User: How can a nanobody grip a largely helical surface where nonpolar side chains lie among charged ones? The target is the putative quinol monooxygenase YgiN from Pseudomonadota.

Target sequence: MIHVVAIITTEAGKRAEVLEAFAKIVPLVHAESGCIEYQPVTDADGAGSNQTPLGPDTFIVAEKWASMDELKAHSASDHMAEYARTVKGLIAGRKVHILN

Starting nanobody: EVQLLESGGGEVQPGGSLRLSCAASGFTSSIRNMSWYRQAPGKQREWVSVIYDDGRTIYAESVKGRFTISRDNAKNTLYLQMSSLRAEDTAVYYCAKLYINSRGRLRTYWGQGTLVTVKP

Backbone model:
């Protein structure tokens, strides 16, 4: 079981545009071999003072993969390449934590 | 408020057919970019099919050639026509949508599911 936390910061005011592009590839990722979980998430409502907000220009992708090889195949997929091309210039930063 | 309601599940013999429906309400636009998923007892939820704005459809390999996804935008309803059903198609079937609300926040909406049982 490979856990991934991808923290994506967009250029200011661009998160909705990036999330629209991202939402189109989510079903394709779910169809990949070894994909157990692949979920883009943003700040929840109602969490109160316990929440450290991501803010309006950041989202997280929570992922689970059956193996490292399948995670590597995901990163090389055509739909991930198309996503990257679509959001070119809209991403300010990316932090990826690969965990087990 | 967005709601998804699946129907059309039931019991069927192997080789039989069923048509599932997913009625969508609370959306201000058509039901484009929606998916079907399924979850068999004791298994993880798996993707079945998606239909996009432009009408393109994609299927999981396990259902390709047997299942057809479609939509009726006038009724705001998504369909899954299932044929040549097998015992391994037994699952609760869900429709789902990723939706970005007016505050730019992403939400995933799931229906409550409809049970399909293919008798051995």
């Amino acid at each position: 079981m490979i856990h991934v936390v991808a923290i994506i910061t967009t250029e200011a005011g661009k998160r909705a545009e990036v999330l629209e592009a991202f939402a189109k590839i989510v079903p394709l990722v779910h169809a990949e071999s070894g994909c157990i979980e692949y979920q883009p998430v943003t700040d929840a409502d109602g969490a109160g003072s316990n929440q450290t907000p991501l803010g309006p220009d950041t989202f997280i992708v929570a992922e689970k993969w059956a193996s490292m090889d399948e995670l590597k195949a995901h990163s090389a997929s055509d739909h991930m390449a198309e996503y990257a091309r679509t959001v070119k210039g809209l991403i300010a930063g990316r932090k990826v934590h690969i965990l087990n | 408020e967005v709601q998804l309601l699946e129907s059309g599940g039931g019991e069927v013999q192997p080789g039989g057919s069923l048509r599932l429906s997913c009625a969508a309400s609370g959306f201000t636009s058509s039901i484009r970019n929606m998916s079907w998923y399924r979850q068999a007892p004791g298994k993880q939820r798996e993707w079945v099919s998606v239909i996009y704005d432009d009408g393109r459809t994609i299927y999981a390999e396990s259902v390709k050639g047997r299942f057809t996804i479609s939509r009726d935008n006038a009724k705001n309803t998504l369909y899954l026509q299932m044929s040549s059903l097998r015992a391994e198609d037994t699952a609760v079937y869900y429709c789902a949508k990723l939706y970005i609300n007016s505050r730019g926040r992403l939400r995933t909406y799931w229906g409550q599911g409809t049970l399909v049982t293919v008798k051995p």

Advisor: It has to cover nonpolar surface while leaving charged groups either water or a partner. Every structure and outcome here comes from a computational prediction, with nothing measured in a lab. Numbering runs sequentially along each chain, without an antibody scheme, and residues belong to the binder unless marked as the target's.

User: The first step pairs V50W with R105S. Val50 in CDR2 rests on target Pro27, and Arg105 in CDR3 forms a salt bridge with target Asp45. What happens?

Advisor: The pair is predicted to impair binding, so the starting design remains the incumbent, the best so far. No reliable complex emerges. Tryptophan may crowd the proline, and serine cannot form a salt bridge, but the two effects are not separated.

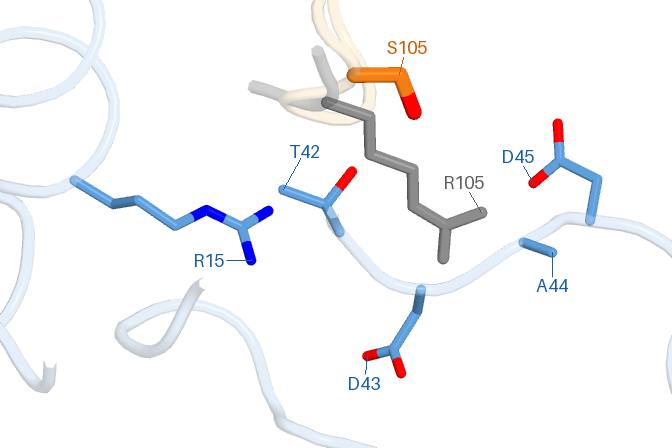
R105S near target Arg15, Thr42 and Asp45, with the old side chain gray, the new one orange and target residues blue. The close-ups each come from a single predicted structure, whose polar contacts are dashed; the description keeps to bonds found in a majority of the models.

User: What about I100V with L106F, both in CDR3? Ile100 touches target Leu19 and Glu20. Leu106 touches target Leu19 and Pro40, and its backbone hydrogen-bonds to target Thr42.

Advisor: Computed binding goes up, and both mutations are kept. Val100 adds target Ala16 to its neighbors, while Phe106 adds target Ala23 but loses the hydrogen bond. Together they probably cover this nonpolar patch more fully.

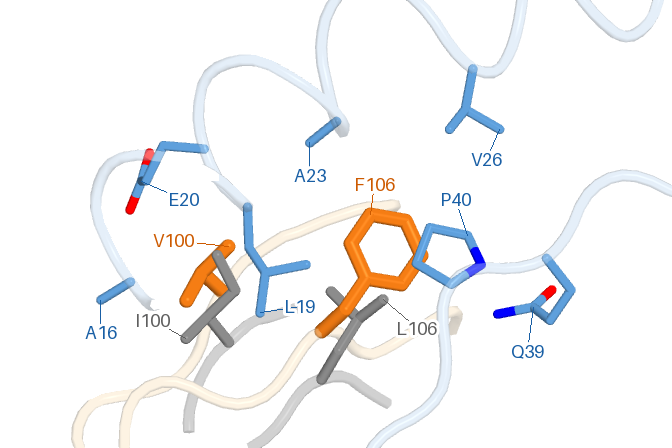
I100V and L106F beside target Ala16, Leu19, Ala23 and Pro40.

User: Next come G104I and R107A in the same loop. The Gly104 backbone hydrogen-bonds to target Arg15, and Arg107 only grazes target Thr42.

Advisor: This is expected to hurt badly, and the incumbent stays. The variant has no dependable placement on the target. Since Arg107 makes so little contact, I suspect that branched isoleucine fits poorly where glycine sits.

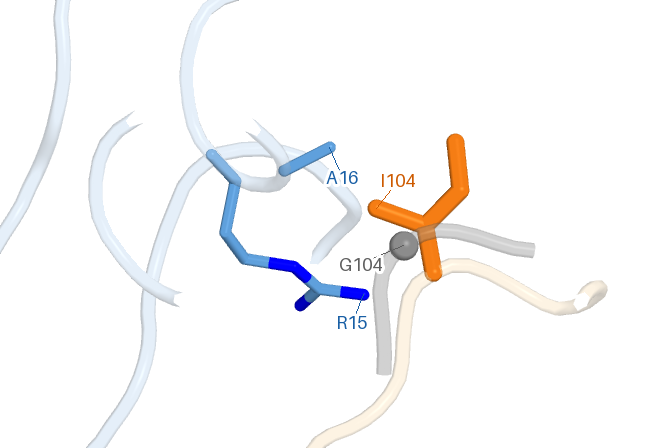
G104I beside target Arg15 and Ala16.

User: And R103T alone? In the incumbent, Arg103 of CDR3 forms a salt bridge with target Asp45.

Advisor: Computed binding is essentially unchanged, and the mutation is not adopted. Thr103 gives up the bridge and just brushes target Arg15. That charge pair seems to add little, perhaps because water competes for both partners.

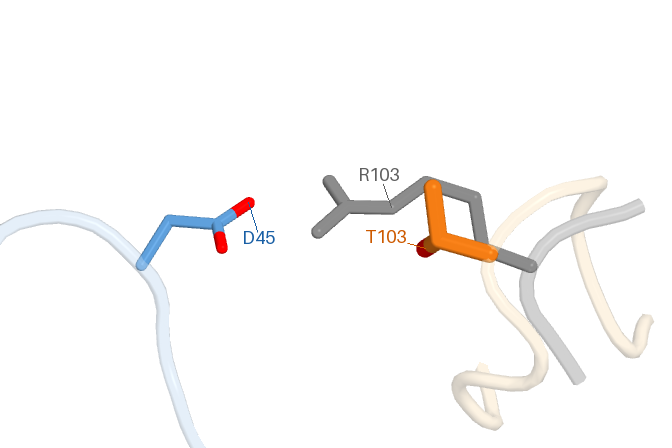
R103T with target Asp45.

User: How do N33I and L98F fare? Asn33 in CDR1 hydrogen-bonds to the backbone of target Ala23, and Leu98 in CDR3 lies against target Val26.

Advisor: They are predicted to strengthen binding and join the incumbent. Ile33 sits against target Ala23 and Lys24, and Phe98 spans target Val26 and Pro27. Broader nonpolar contact plausibly outweighs the lost hydrogen bond, though neither mutation can take the credit from this step alone.

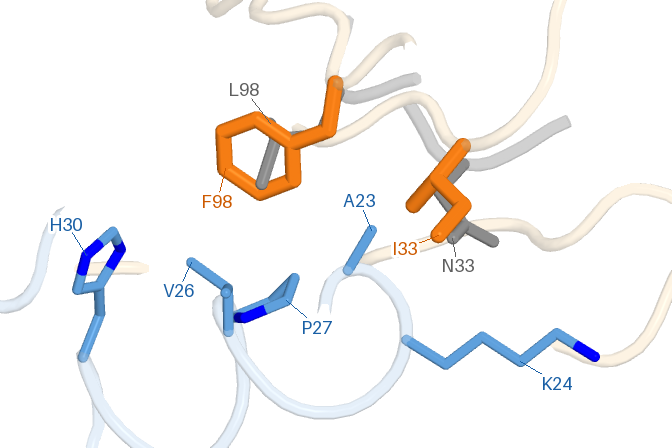
N33I and L98F among target Ala23, Lys24, Val26 and Pro27.

User: Now take R56S with F106L. Arg56 in CDR2 has no lasting target contact, while Phe106 meets target Leu19, Ala23 and Pro40.

Advisor: Computed binding goes down, so both are dropped. Ser56 also finds no steady partner, and Leu106 reaches the same three residues. The contacts alone do not explain the loss, although leucine may fill the space less well than a ring.

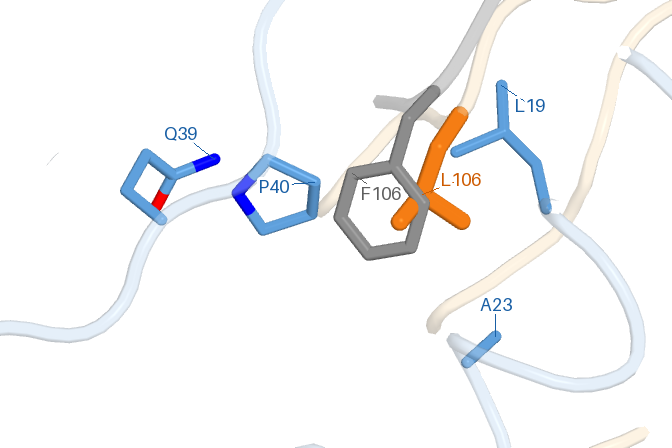
F106L beside target Leu19, Ala23 and Pro40.

User: What of Y52N, G104V and R107Q? Tyr52 in CDR2 leans on target Lys24 and hydrogen-bonds to its backbone. Gly104 has its backbone bond to target Arg15, and Arg107 skims target Thr42 and Asp45.

Advisor: The trio is predicted to weaken binding greatly and is discarded. No trustworthy bound arrangement appears. Asparagine may be too short to replace tyrosine, and valine again puts a branched side chain at 104, so there are several suspects.

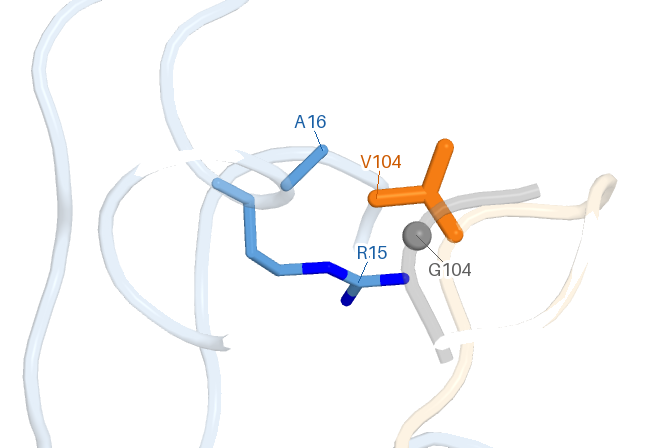
G104V next to target Arg15 and Ala16.

User: Suppose F106L comes by itself, replacing the ring that touches target Leu19, Ala23 and Pro40?

Advisor: It is expected to hurt, so Phe106 stays. Here leucine keeps target Leu19 and Pro40 but misses Ala23. This isolates a preference for phenylalanine, probably through fuller packing, since the earlier leucine variant loses out even with all three contacts.

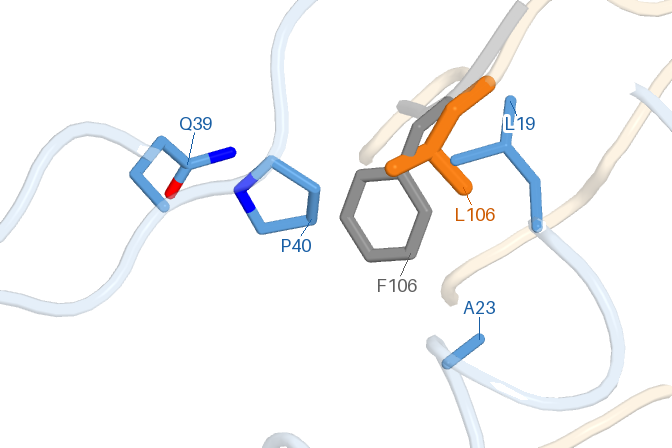
F106L with target Leu19, Ala23, Gln39 and Pro40.

User: And F98V, where Phe98 covers target Val26 and Pro27?

Advisor: Valine is predicted to impair binding and is not kept. It makes only glancing contact with target Ala23. Although nonpolar, it appears too short to reach the surface that the ring covers.

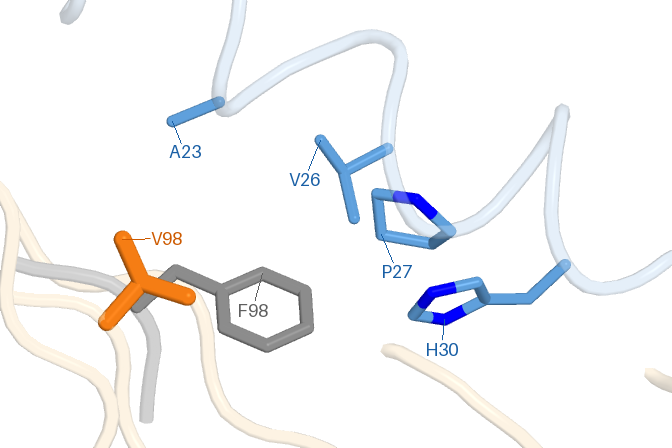
F98V near target Ala23, Val26 and Pro27.

User: Consider F98L, R103Y and F106H together. Phe98 contacts target Val26 and Pro27, and Phe106 contacts target Leu19, Ala23 and Pro40. Arg103 pairs with target Asp45, and its backbone hydrogen-bonds to target Arg15.

Advisor: Computed binding goes down sharply, leaving the incumbent in place. The new contacts are too uncertain to describe. Shrinking one nonpolar anchor while making another more polar is a likely cause, with the tyrosine's share unknown.

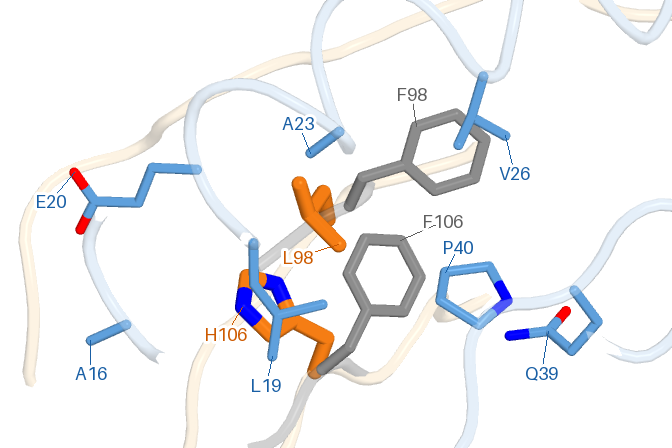
F98L and F106H, laid onto the incumbent's pose, near target Leu19, Ala23, Val26 and Pro40.

User: What does F98A do in place of the ring on target Val26 and Pro27?

Advisor: It is predicted to weaken binding, and Phe98 is retained. Ala98 holds no consistent contact with the target. As with valine, the position seems to need a longer reach.

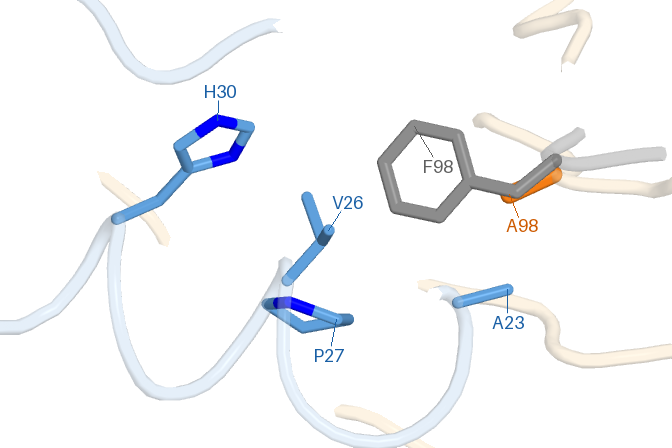
F98A beside target Val26, Pro27 and His30.

User: Then V50K with R103K? Val50 sits on target Pro27, and Arg103 engages target Arg15 and Asp45.

Advisor: These are expected to hurt severely, and neither is carried forward. The prediction settles on no convincing complex. Lysine preserves the charge at 103, where even threonine is tolerated earlier, so a charge pushed against the proline from position 50 is the likelier problem.

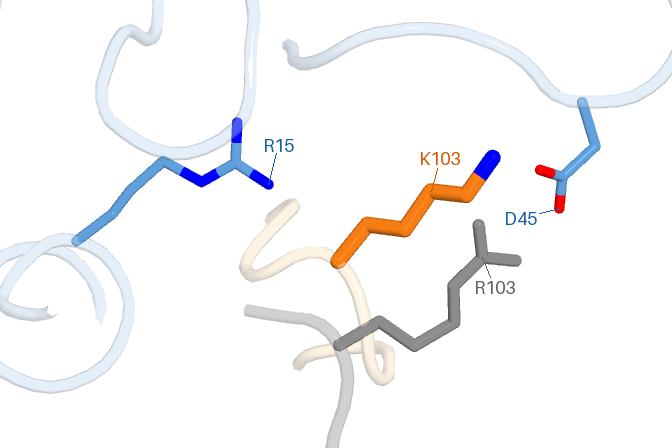
R103K, laid onto the incumbent's pose, with target Arg15 and Asp45.

User: How about R32G? Arg32 in CDR1 makes a salt bridge with target Glu20.

Advisor: Glycine is predicted to improve binding, giving a new incumbent. Gly32 has no stable target contact, and Ile33 loses its contact with target Ala23, so the contacts do not explain the gain. Glycine might let the loop adopt a more comfortable shape.

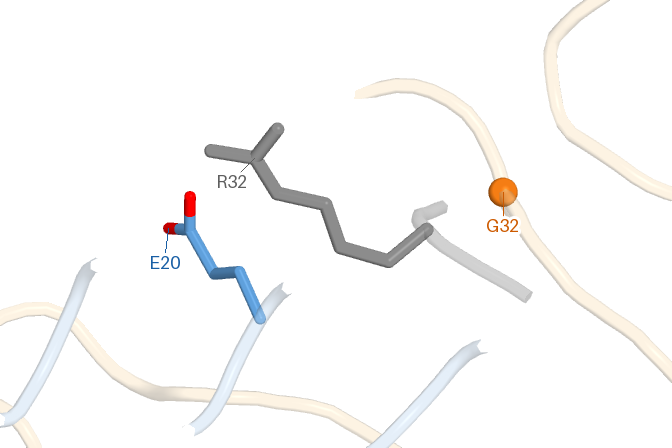
R32G with target Glu20.

User: Next are G32Y, V100I and F106L. Gly32 has no regular partner, Val100 touches target Ala16, Leu19 and Glu20, and Phe106 touches target Leu19, Ala23 and Pro40.

Advisor: Computed binding goes down steeply, and the incumbent holds. Tyr32 meets target Glu20 and Ile100 keeps the same neighbors, but Leu106 retains only target Pro40. Thr108 also loses a hydrogen bond to target Gln39. Removing the ring probably contributes, though the loss exceeds that of F106L alone earlier.

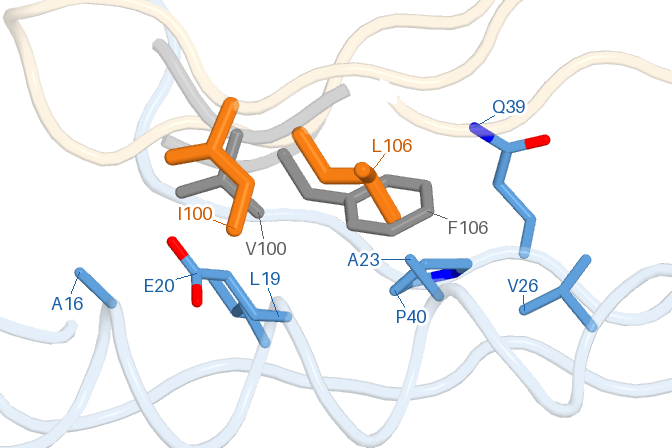
V100I and F106L among target Ala16, Leu19, Glu20 and Pro40.

User: What follows from V50L and F98D? Both old residues touch target Pro27, and Phe98 also touches target Val26.

Advisor: The combination is predicted to impair binding heavily and is set aside. It yields no credible binding geometry. Aspartate would be costly to bury against nonpolar residues, and leucine may add crowding.

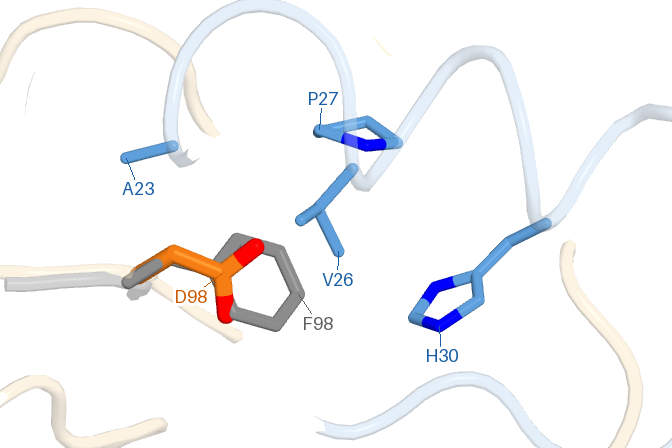
F98D near target Val26 and Pro27.

User: And I31L, Y99Q and G104A? Neither Ile31 in CDR1 nor Tyr99 in CDR3 contacts the target steadily, while the Gly104 backbone bonds to target Arg15.

Advisor: This set is expected to help, and all three are kept. Leu31 and Gln99 still lack steady contacts. Ala104 preserves the backbone bond and adds contact with target Ala16. Elsewhere, Ile33 regains target Ala23 and Arg105 settles against target Thr42. A methyl group may fit at 104 where branched side chains do not, but the other two mutations could act by shaping the loops.

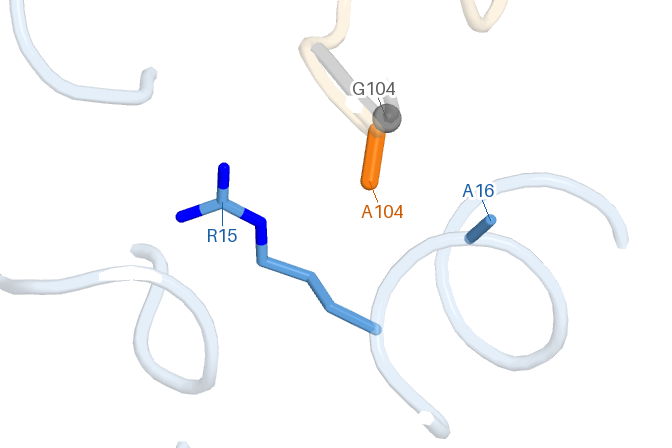
G104A beside target Arg15 and Ala16.

User: Which design is best overall, and what does this target want from a binder?

Advisor: The best carries I31L, R32G, N33I, L98F, Y99Q, I100V, G104A and L106F. Its predicted binding is far better than at the start, and its interface is modelled with confidence.

Final nanobody: EVQLLESGGGEVQPGGSLRLSCAASGFTSSLGIMSWYRQAPGKQREWVSVIYDDGRTIYAESVKGRFTISRDNAKNTLYLQMSSLRAEDTAVYYCAKFQVNSRARFRTYWGQGTLVTVKP

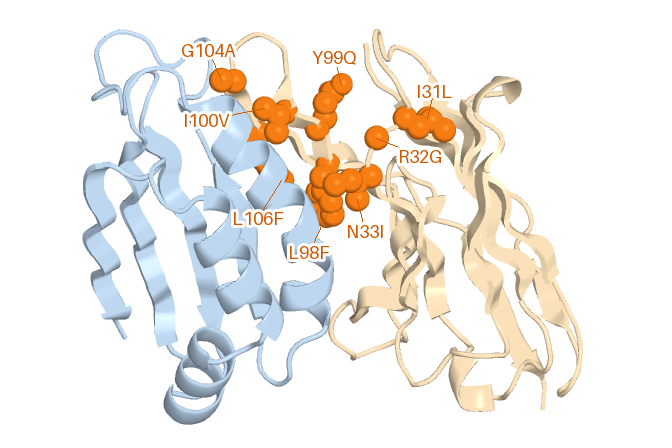
The whole final complex, with the target pale blue, the binder pale orange and side chains that differ from the start as orange spheres.

The predictions most clearly favor two large nonpolar rings: Phe98 on target Val26 and Pro27, and Phe106 on target Leu19, Ala23 and Pro40. Around them they favor Ile33, Val100 and a small residue at 104, though that evidence comes from combined mutations. Glycine is preferred to arginine at 32 for unclear reasons.

Retained residues complete the modelled interface. Trp47 and Val50 cover target Pro27, Ile58 meets target Leu28, and Tyr37 and Tyr52 hydrogen-bond to target His30 and the Lys24 backbone. Further polar links join Gln44 to the target Cys35 backbone, Thr108 to target Gln39, and Arg105 to target Asp45.

The predictions argue against smaller side chains at 98 or 106. Less directly, they disfavor polar residues there, extra bulk or charge at 50, and branching at 104. Overall, they reward well-fitted nonpolar contact more consistently than any single salt bridge.